# Fitting a minibinder to a Roseofilum esterase/lipase

The site on this esterase/lipase family protein from Roseofilum posed a problem of mixed chemistry. Its loops and helices exposed aromatic and aliphatic side chains close to charged arginines. A binder had to cover greasy surface without stranding those charges away from water or a partner.

Target sequence: MSESRNPVVLIHGIFRKAYVFNRMVKYLKERGWDVHRFDVVPNTSVVGLDRLAQQIKTYVDQNFAPDQPIDLIGLSMGGLVSRYYVQRLGGLEKIQRFITIASPHHGTYMAYLLPFIGTVQMRPGSDFLADLNQDVWQLEKVKFSSLWTPYDFVIVPAQSSEMPVGTNVKLCVFPHAMMVRSMSTLVTVEKALMDEL

Starting minibinder, 81 residues: MLSIMEILLRFFLKDPKFRRLRIKFARIYYRYLVEEKGMSPEEAYRKADKAFPNLGNFDLDDDDFDDDFDEEDEEELDFFF

Predicted structure:
Amino acid sequence: MSESRNPVVLIHGIFRKAYVFNRMVKYLKERGWDVHRFDVVPNTSVVGLDRLAQQIKTYVDQNFAPDQPIDLIGLSMGGLVSRYYVQRLGGLEKIQRFITIASPHHGTYMAYLLPFIGTVQMRPGSDFLADLNQDVWQLEKVKFSSLWTPYDFVIVPAQSSEMPVGTNVKLCVFPHAMMVRSMSTLVTVEKALMDEL
Amino acid sequence: MLSIMEILLRFFLKDPKFRRLRIKFARIYYRYLVEEKGMSPEEAYRKADKAFPNLGNFDLDDDDFDDDFDEEDEEELDFFF
């Protein structure tokens, strides 16, 4: 078991800012992690998720030495933005542990409410998701976990968060917005960061 | 058959409770169409109004309206996102 803790970078979802992680930041910092978060701009998804992922690369390149592995946590849309970083922007060489929380890996029908580039990319069967999912096995090169709730009414169907690689963790959390704050999620994230899933 | 999705869409587009939220989305779409796609304001207004109906007589060019999403919007957003 590794005794050192990697820095952790947190990526929020649509229409949110870094503040959604306030409880997770407190939980992890109290337990010795170096925790980083920033506002992804714009938070409206008028810009494609592939363009938003460049902000992760920029932040990581500016804040960590090339040889410093980091752990990455993406919430909802932030999980897909993070997937693009990991799978397409060199994240496989940088990320040791990758955790997504209530992320629509196979899309969500709720994305039909909005006509924005990023919400179109999150619709079931989108070209964006088809591209990322055709080589999803690249995530086997990192320690990947997907945390999800069967009571999710934002990720529809809720099983869209399940992945064919890594570890899927079902948590009984309601509603979707509580996934980032729930104690069961925080404990599970800690276990994932310690390689104890 | 009326799916959960169709119910939520009707709620989102019609219910007065979410009118302020609809106005914010309509302004985001309008600004995108004008500023990024170069669409005329008149055409952008029609597209935004079609996508987000039931705004009342709100002016999508109103510079004084706060169309940013923050903690004050959380309860309404949590219904849909």

Every structure and binding outcome here was predicted, with no measurement behind it. Each variant was compared with the baseline, the best design up to that point. Swapped residues always belong to the binder, and the residues they touch belong to the target.

## The binder's tail and the surface around target F15

The first variant was F52->A/F81->Y. Binder F52 had rested on target L114, P115 and F116, and the terminal F81 on target F15, L113 and L114. Computed against the starting design, the pair was negative for binding. No reliable bound arrangement emerged, so any explanation is an inference: alanine removed a ring from a greasy loop, while tyrosine brought a hydroxyl that may have been costly to bury.

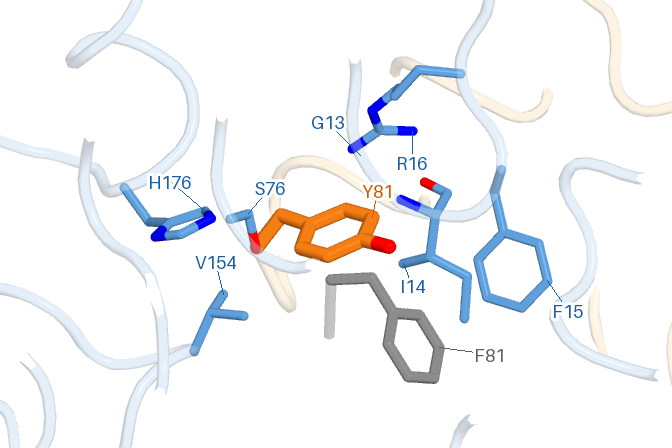
F81->Y is laid onto the earlier pose near target I14, F15, R16 and H176, with the old side chain gray, the new one orange and target residues blue. These views use one predicted model apiece and draw its polar contacts as dashes; some don't hold up in repeat predictions, and the text doesn't count them.

In D78->Q/F81->L, the terminal ring was replaced along with an aspartate that had formed a salt bridge to target R16 and touched A177. The predicted effect on binding was detrimental, and the binder's placement was uncertain. Glutamine can donate and accept hydrogen bonds but carries no charge, so it probably partnered the arginine less well, and leucine offered less surface than phenylalanine.

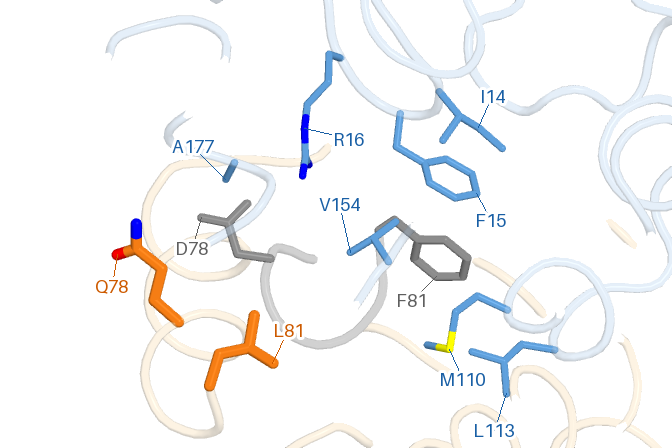
D78->Q/F81->L is overlaid on the earlier pose beside target F15, R16, L113 and A177.

L55->P/E71->D changed a loop leucine with no lasting target contact and a glutamate that had leaned on target Y19. The variant's modelled affinity sank below the baseline. Without a trustworthy pose, the cause stayed open. Proline may have restricted the loop, or the shorter aspartate may have fallen short of the tyrosine.

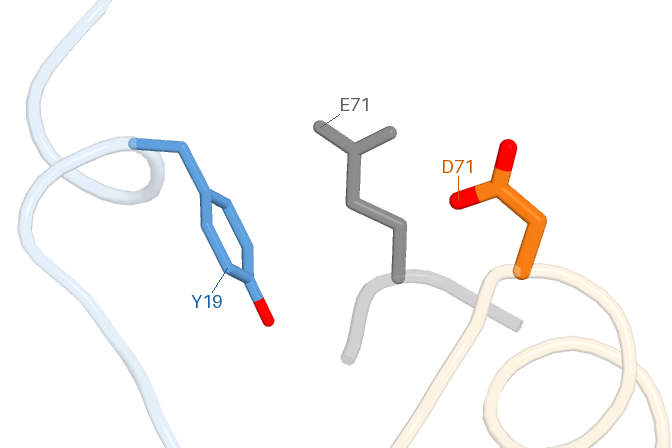
E71->D is placed on the earlier pose next to target Y19.

Next came F69->N/D78->E. Binder F69 had covered target F15 and T44, while D78 had paired with target R16. The predicted complex was likely looser than the baseline's, and its geometry was unresolved. Glutamate kept the negative charge, which made the lost ring a plausible cause, although a longer acid can also misalign a salt bridge.

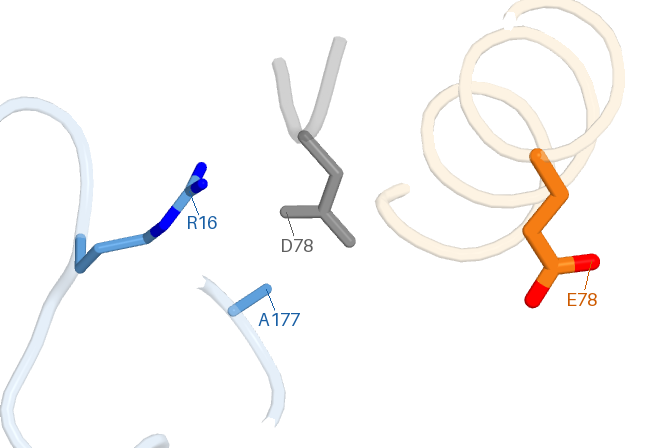
D78->E is superimposed on the earlier pose with target R16 and A177.

Y29->S/F81->D replaced a tyrosine lying against target P115 and F116, together with the terminal phenylalanine. With the baseline as reference, the prediction came back worse and gave no dependable pose. Two large rings had become small polar groups, probably leaving hydrophobic surface uncovered.

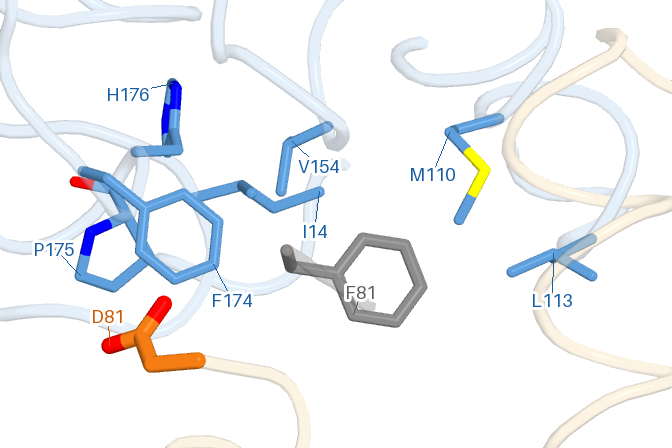
F81->D is laid onto the earlier pose among target I14, M110, L113 and V154.

## The binder's helices and the ridge from target Y109 to F116

Binder M5, in the first helix, had touched target Y109, M110 and L113. M5->I/F81->V changed it along with the terminal ring. The computed comparison with the baseline was negative for binding, with no clear docking position. Valine may have been too short to span target F15, L113 and L114, and the isoleucine's contribution could not be separated.

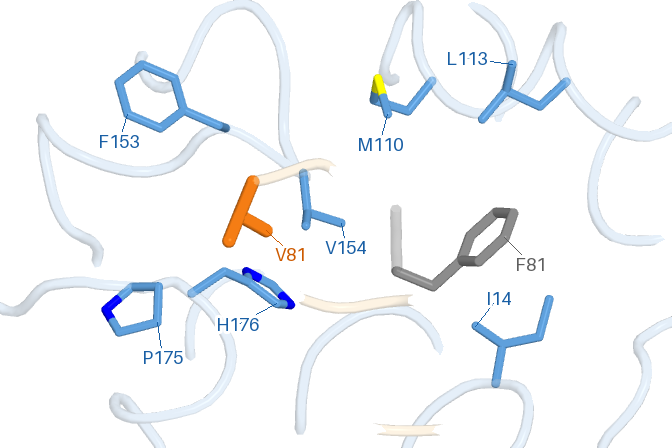
F81->V is overlaid on the earlier pose near target I14, M110, L113 and V154.

M5->Y/F81->S altered the same two sets of contacts. Its effect on modelled binding was unfavorable, and no convincing pose was found. Serine probably could not replace the ring's nonpolar surface, though a bulky tyrosine at position 5 may also have fitted poorly. The starting design remained the baseline.

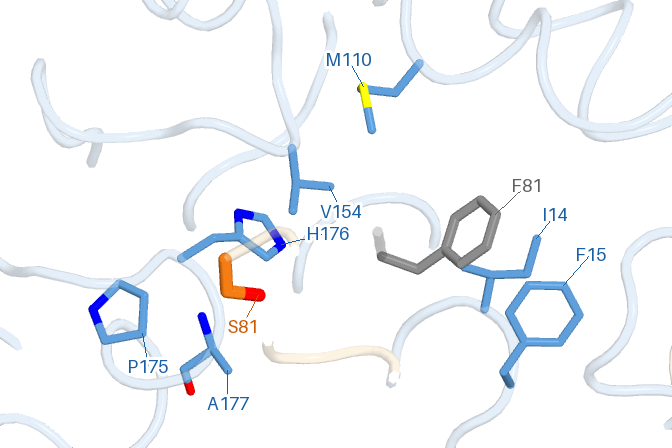
F81->S is set on the earlier pose beside target I14, F15, M110 and H176.

M5->V/Y32->N paired the methionine position with a second-helix tyrosine that had contacted target V46 and I117. Predicted affinity rose above the baseline, and both swaps were carried forward. Binder V5 kept target Y109 and M110, and N32 kept V46. Elsewhere, binder F81 gained target I14, while F69 lost target T44 and L77 lost target R16. Smaller side chains may have let the helices settle more comfortably, but neither swap could be credited alone.

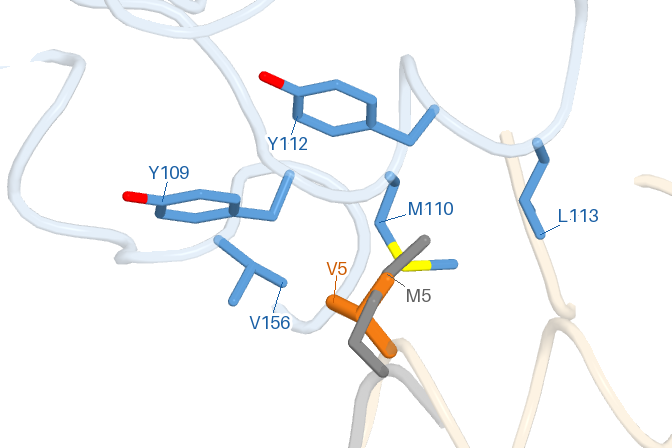
M5->V is shown with target Y109, M110, Y112, L113 and V156.

## The aromatic cluster around target M110, L113 and F116

Y29->R/F80->L replaced the tyrosine on target P115 and F116 and a phenylalanine seated on target M110 and L113. The modelled complex was likely far looser than the new baseline's, and its contacts could not be assigned with confidence. Arginine put a charge beside a nonpolar loop, and leucine may have filled the ring's space poorly.

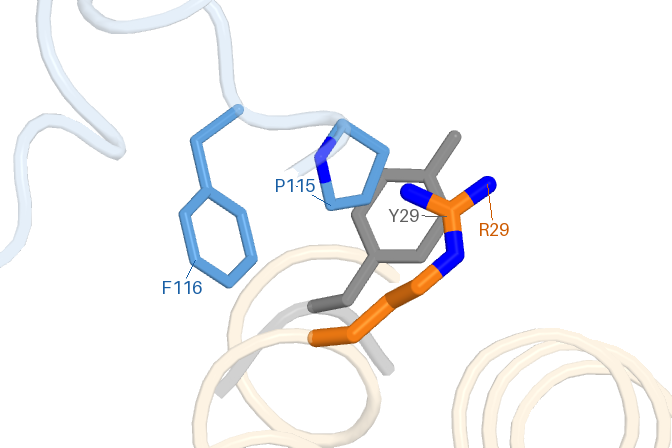
Y29->R is shown beside target P115 and F116.

F25->N/F80->K changed F80 together with a ring that had bridged target F15, L114 and F116. Set against the baseline, predicted binding was far worse, with no credible pose. An amide and a charged amine both favor water, so they probably made poor substitutes in these greasy places.

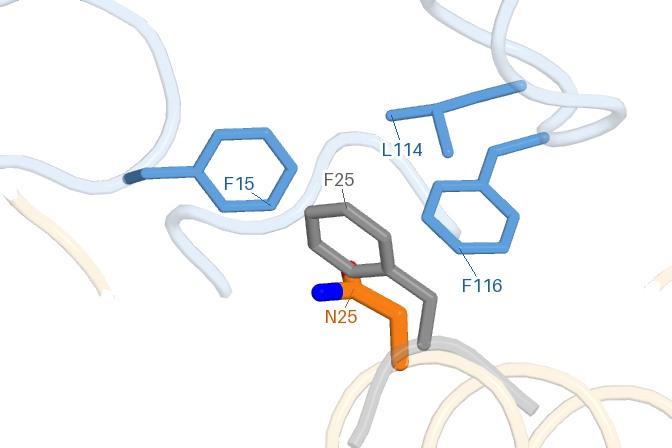
F25->N is laid onto the earlier pose near target F15, L114 and F116.

L13->F/F79->L involved two peripheral residues: L13 had no consistent target contact, and F79 only grazed target M110. Computed against the baseline, the result was positive for binding, and both swaps were kept. Binder F13 now reached target L113, L79 brushed target M110 and V154, and F25 lost target F116. The new ring plausibly extended the hydrophobic cover, although its effect was not isolated.

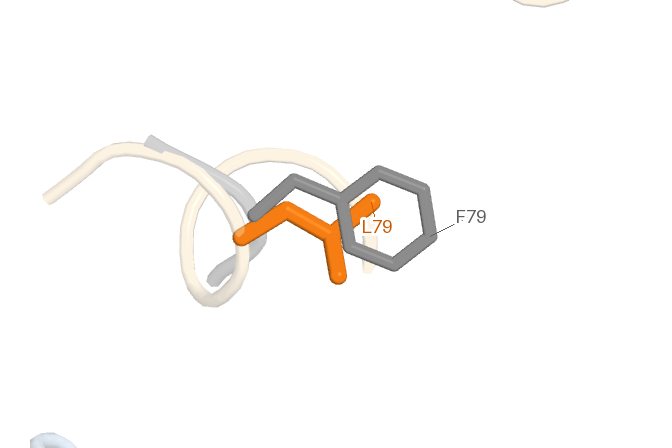
F79->L is shown with no target residue close enough to be drawn.

In L9->E/F25->W, the leucine had lain against target L113 and the phenylalanine against target F15 and L114. The expected effect on binding was detrimental. Binder E9 still touched L113, and W25 added target F116 to the old ring's partners. Binder I4 and L8 gained target Y109, V5 traded target M110 and V156 for Y112, and F80 lost target L113. A carboxylate against leucine, or crowding by tryptophan, may have cost more than the new contacts returned.

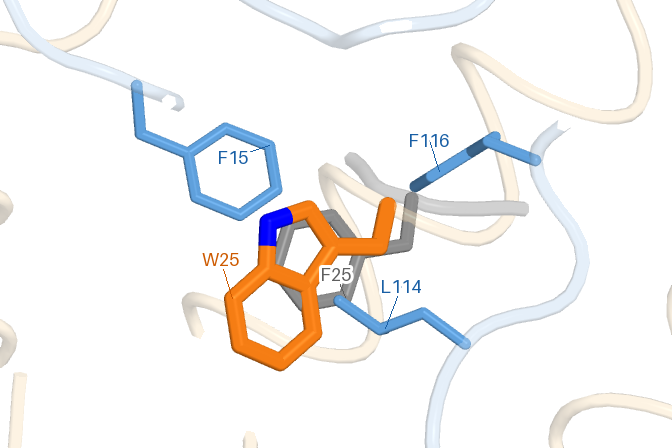
F25->W is shown against target F15, L114 and F116.

L9->T/F80->K changed two residues that had shared target L113, with F80 also covering M110. This variant's predicted affinity fell far below the baseline. Binder T9 only skimmed L113, and K80 had no stable partner. Binder V5 also lost target M110, and F81 lost target I14 and F15, although F25 gained target F116 and E74 settled against target R16 and Y19. The pattern suggested that disturbing this cluster also unseated the neighboring terminal ring.

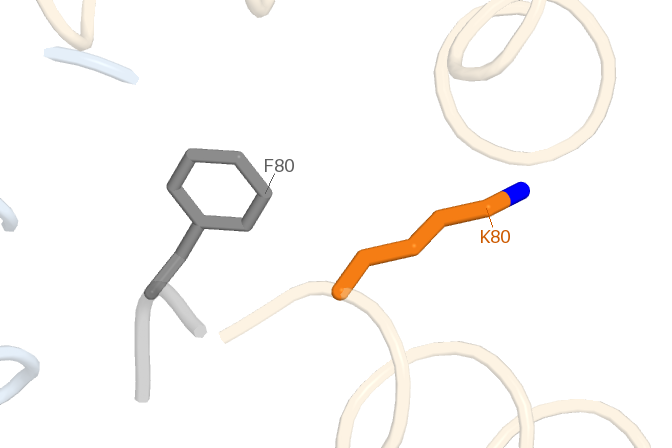
F80->K is shown with the old binder laid onto the new pose and no target residue near enough to draw.

F25->W/F80->D enlarged the ring on target F15 and L114 and replaced the one on target M110 and L113 with an acid. The computed complex was likely much looser than the baseline's, and no firm pose emerged. Tryptophan had accompanied a smaller loss when paired with L9->E, so aspartate at position 80 was the likelier source of the large drop.

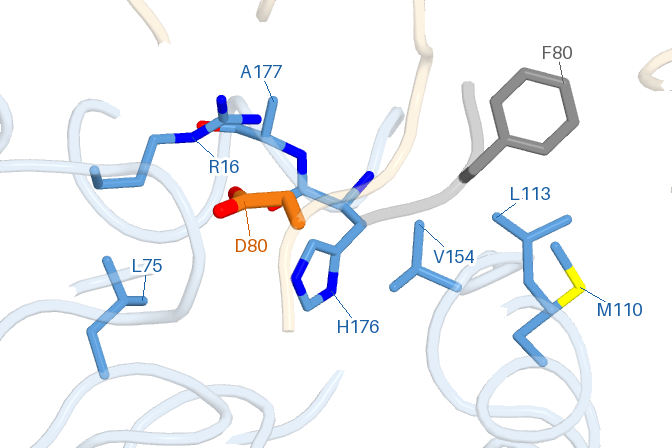
F80->D is overlaid on the earlier pose near target R16, M110, L113 and V154.

## The rims at target V46 and Y19

N32->A/K37->Q changed the asparagine on target V46 and a lysine with no persistent target contact. Relative to the baseline, the prediction came back better, and this variant became the baseline. Binder A32 kept V46, and Q37 lightly touched target I117. The unchanged binder E36 now lay against target V47 and formed a salt bridge with R51. Alanine may have allowed a closer approach, or removing the lysine's charge may have freed the adjacent glutamate.

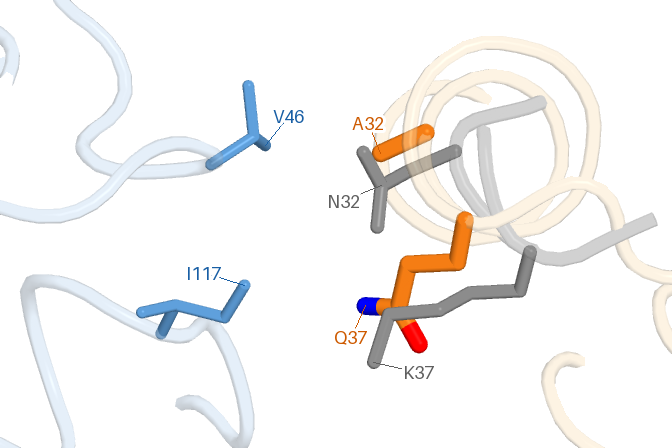
N32->A/K37->Q is shown with target V46 and I117.

A32->L/E74->K replaced the alanine on target V46 and a glutamate hydrogen-bonded to target Y19. The computed outcome against the baseline was negative for binding. Binder L32 only grazed V46, and K74 made no lasting contact. Binder I28, E36 and M1 lost target T44, V47 and F153, respectively, while F25 regained target F116. Leucine may have nudged the helix outward, and lysine both gave up the hydrogen bond and put a positive charge near target R16.

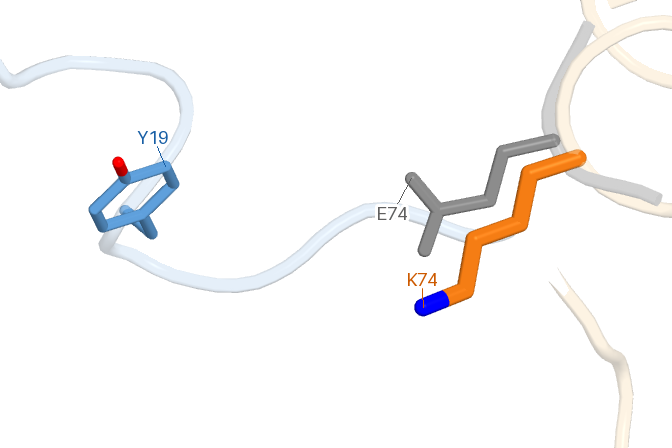
E74->K is shown beside target Y19.

## The interface as a whole

The best design carried M5->V/L13->F/Y32->A/K37->Q/F79->L and was predicted to bind far better than the start.

Final sequence: MLSIVEILLRFFFKDPKFRRLRIKFARIYYRALVEEQGMSPEEAYRKADKAFPNLGNFDLDDDDFDDDFDEEDEEELDLFF

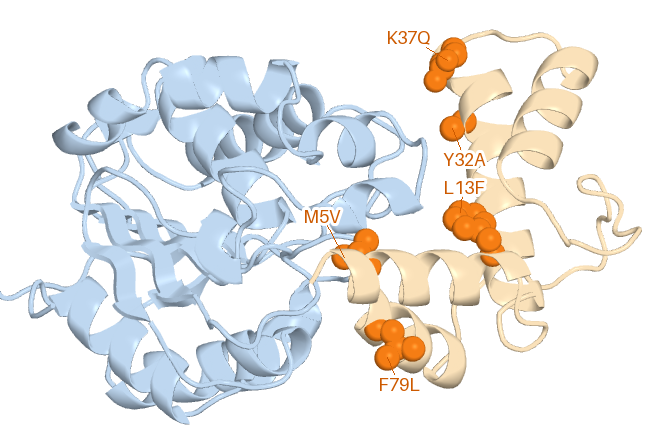
The final complex is shown with the target pale blue, the binder pale orange and side chains that differ from the start as orange spheres.

Because all swaps came in pairs, preferences at single positions remain inferences. The predictions favored a hydrophobic cover over target F15 and the ridge from Y109 to F116. Binder F80 had the strongest support, since every large loss included its replacement, and every variant lacking F81 also fell behind. Binder rings F12, F13, F25, Y29, F52 and F69 completed the cover, alongside aliphatic V5, L8, L9 and L77.

At the rims, the predictions favored a small residue at binder position 32, facing target V46, and acids with defined partners: binder E36 with target R51, E74 with target Y19, and D78 with target R16. They disfavored variants that shrank the central rings, put polar or charged groups on the greasy ridge, or altered the tail's contacting acids, even when new contacts appeared elsewhere.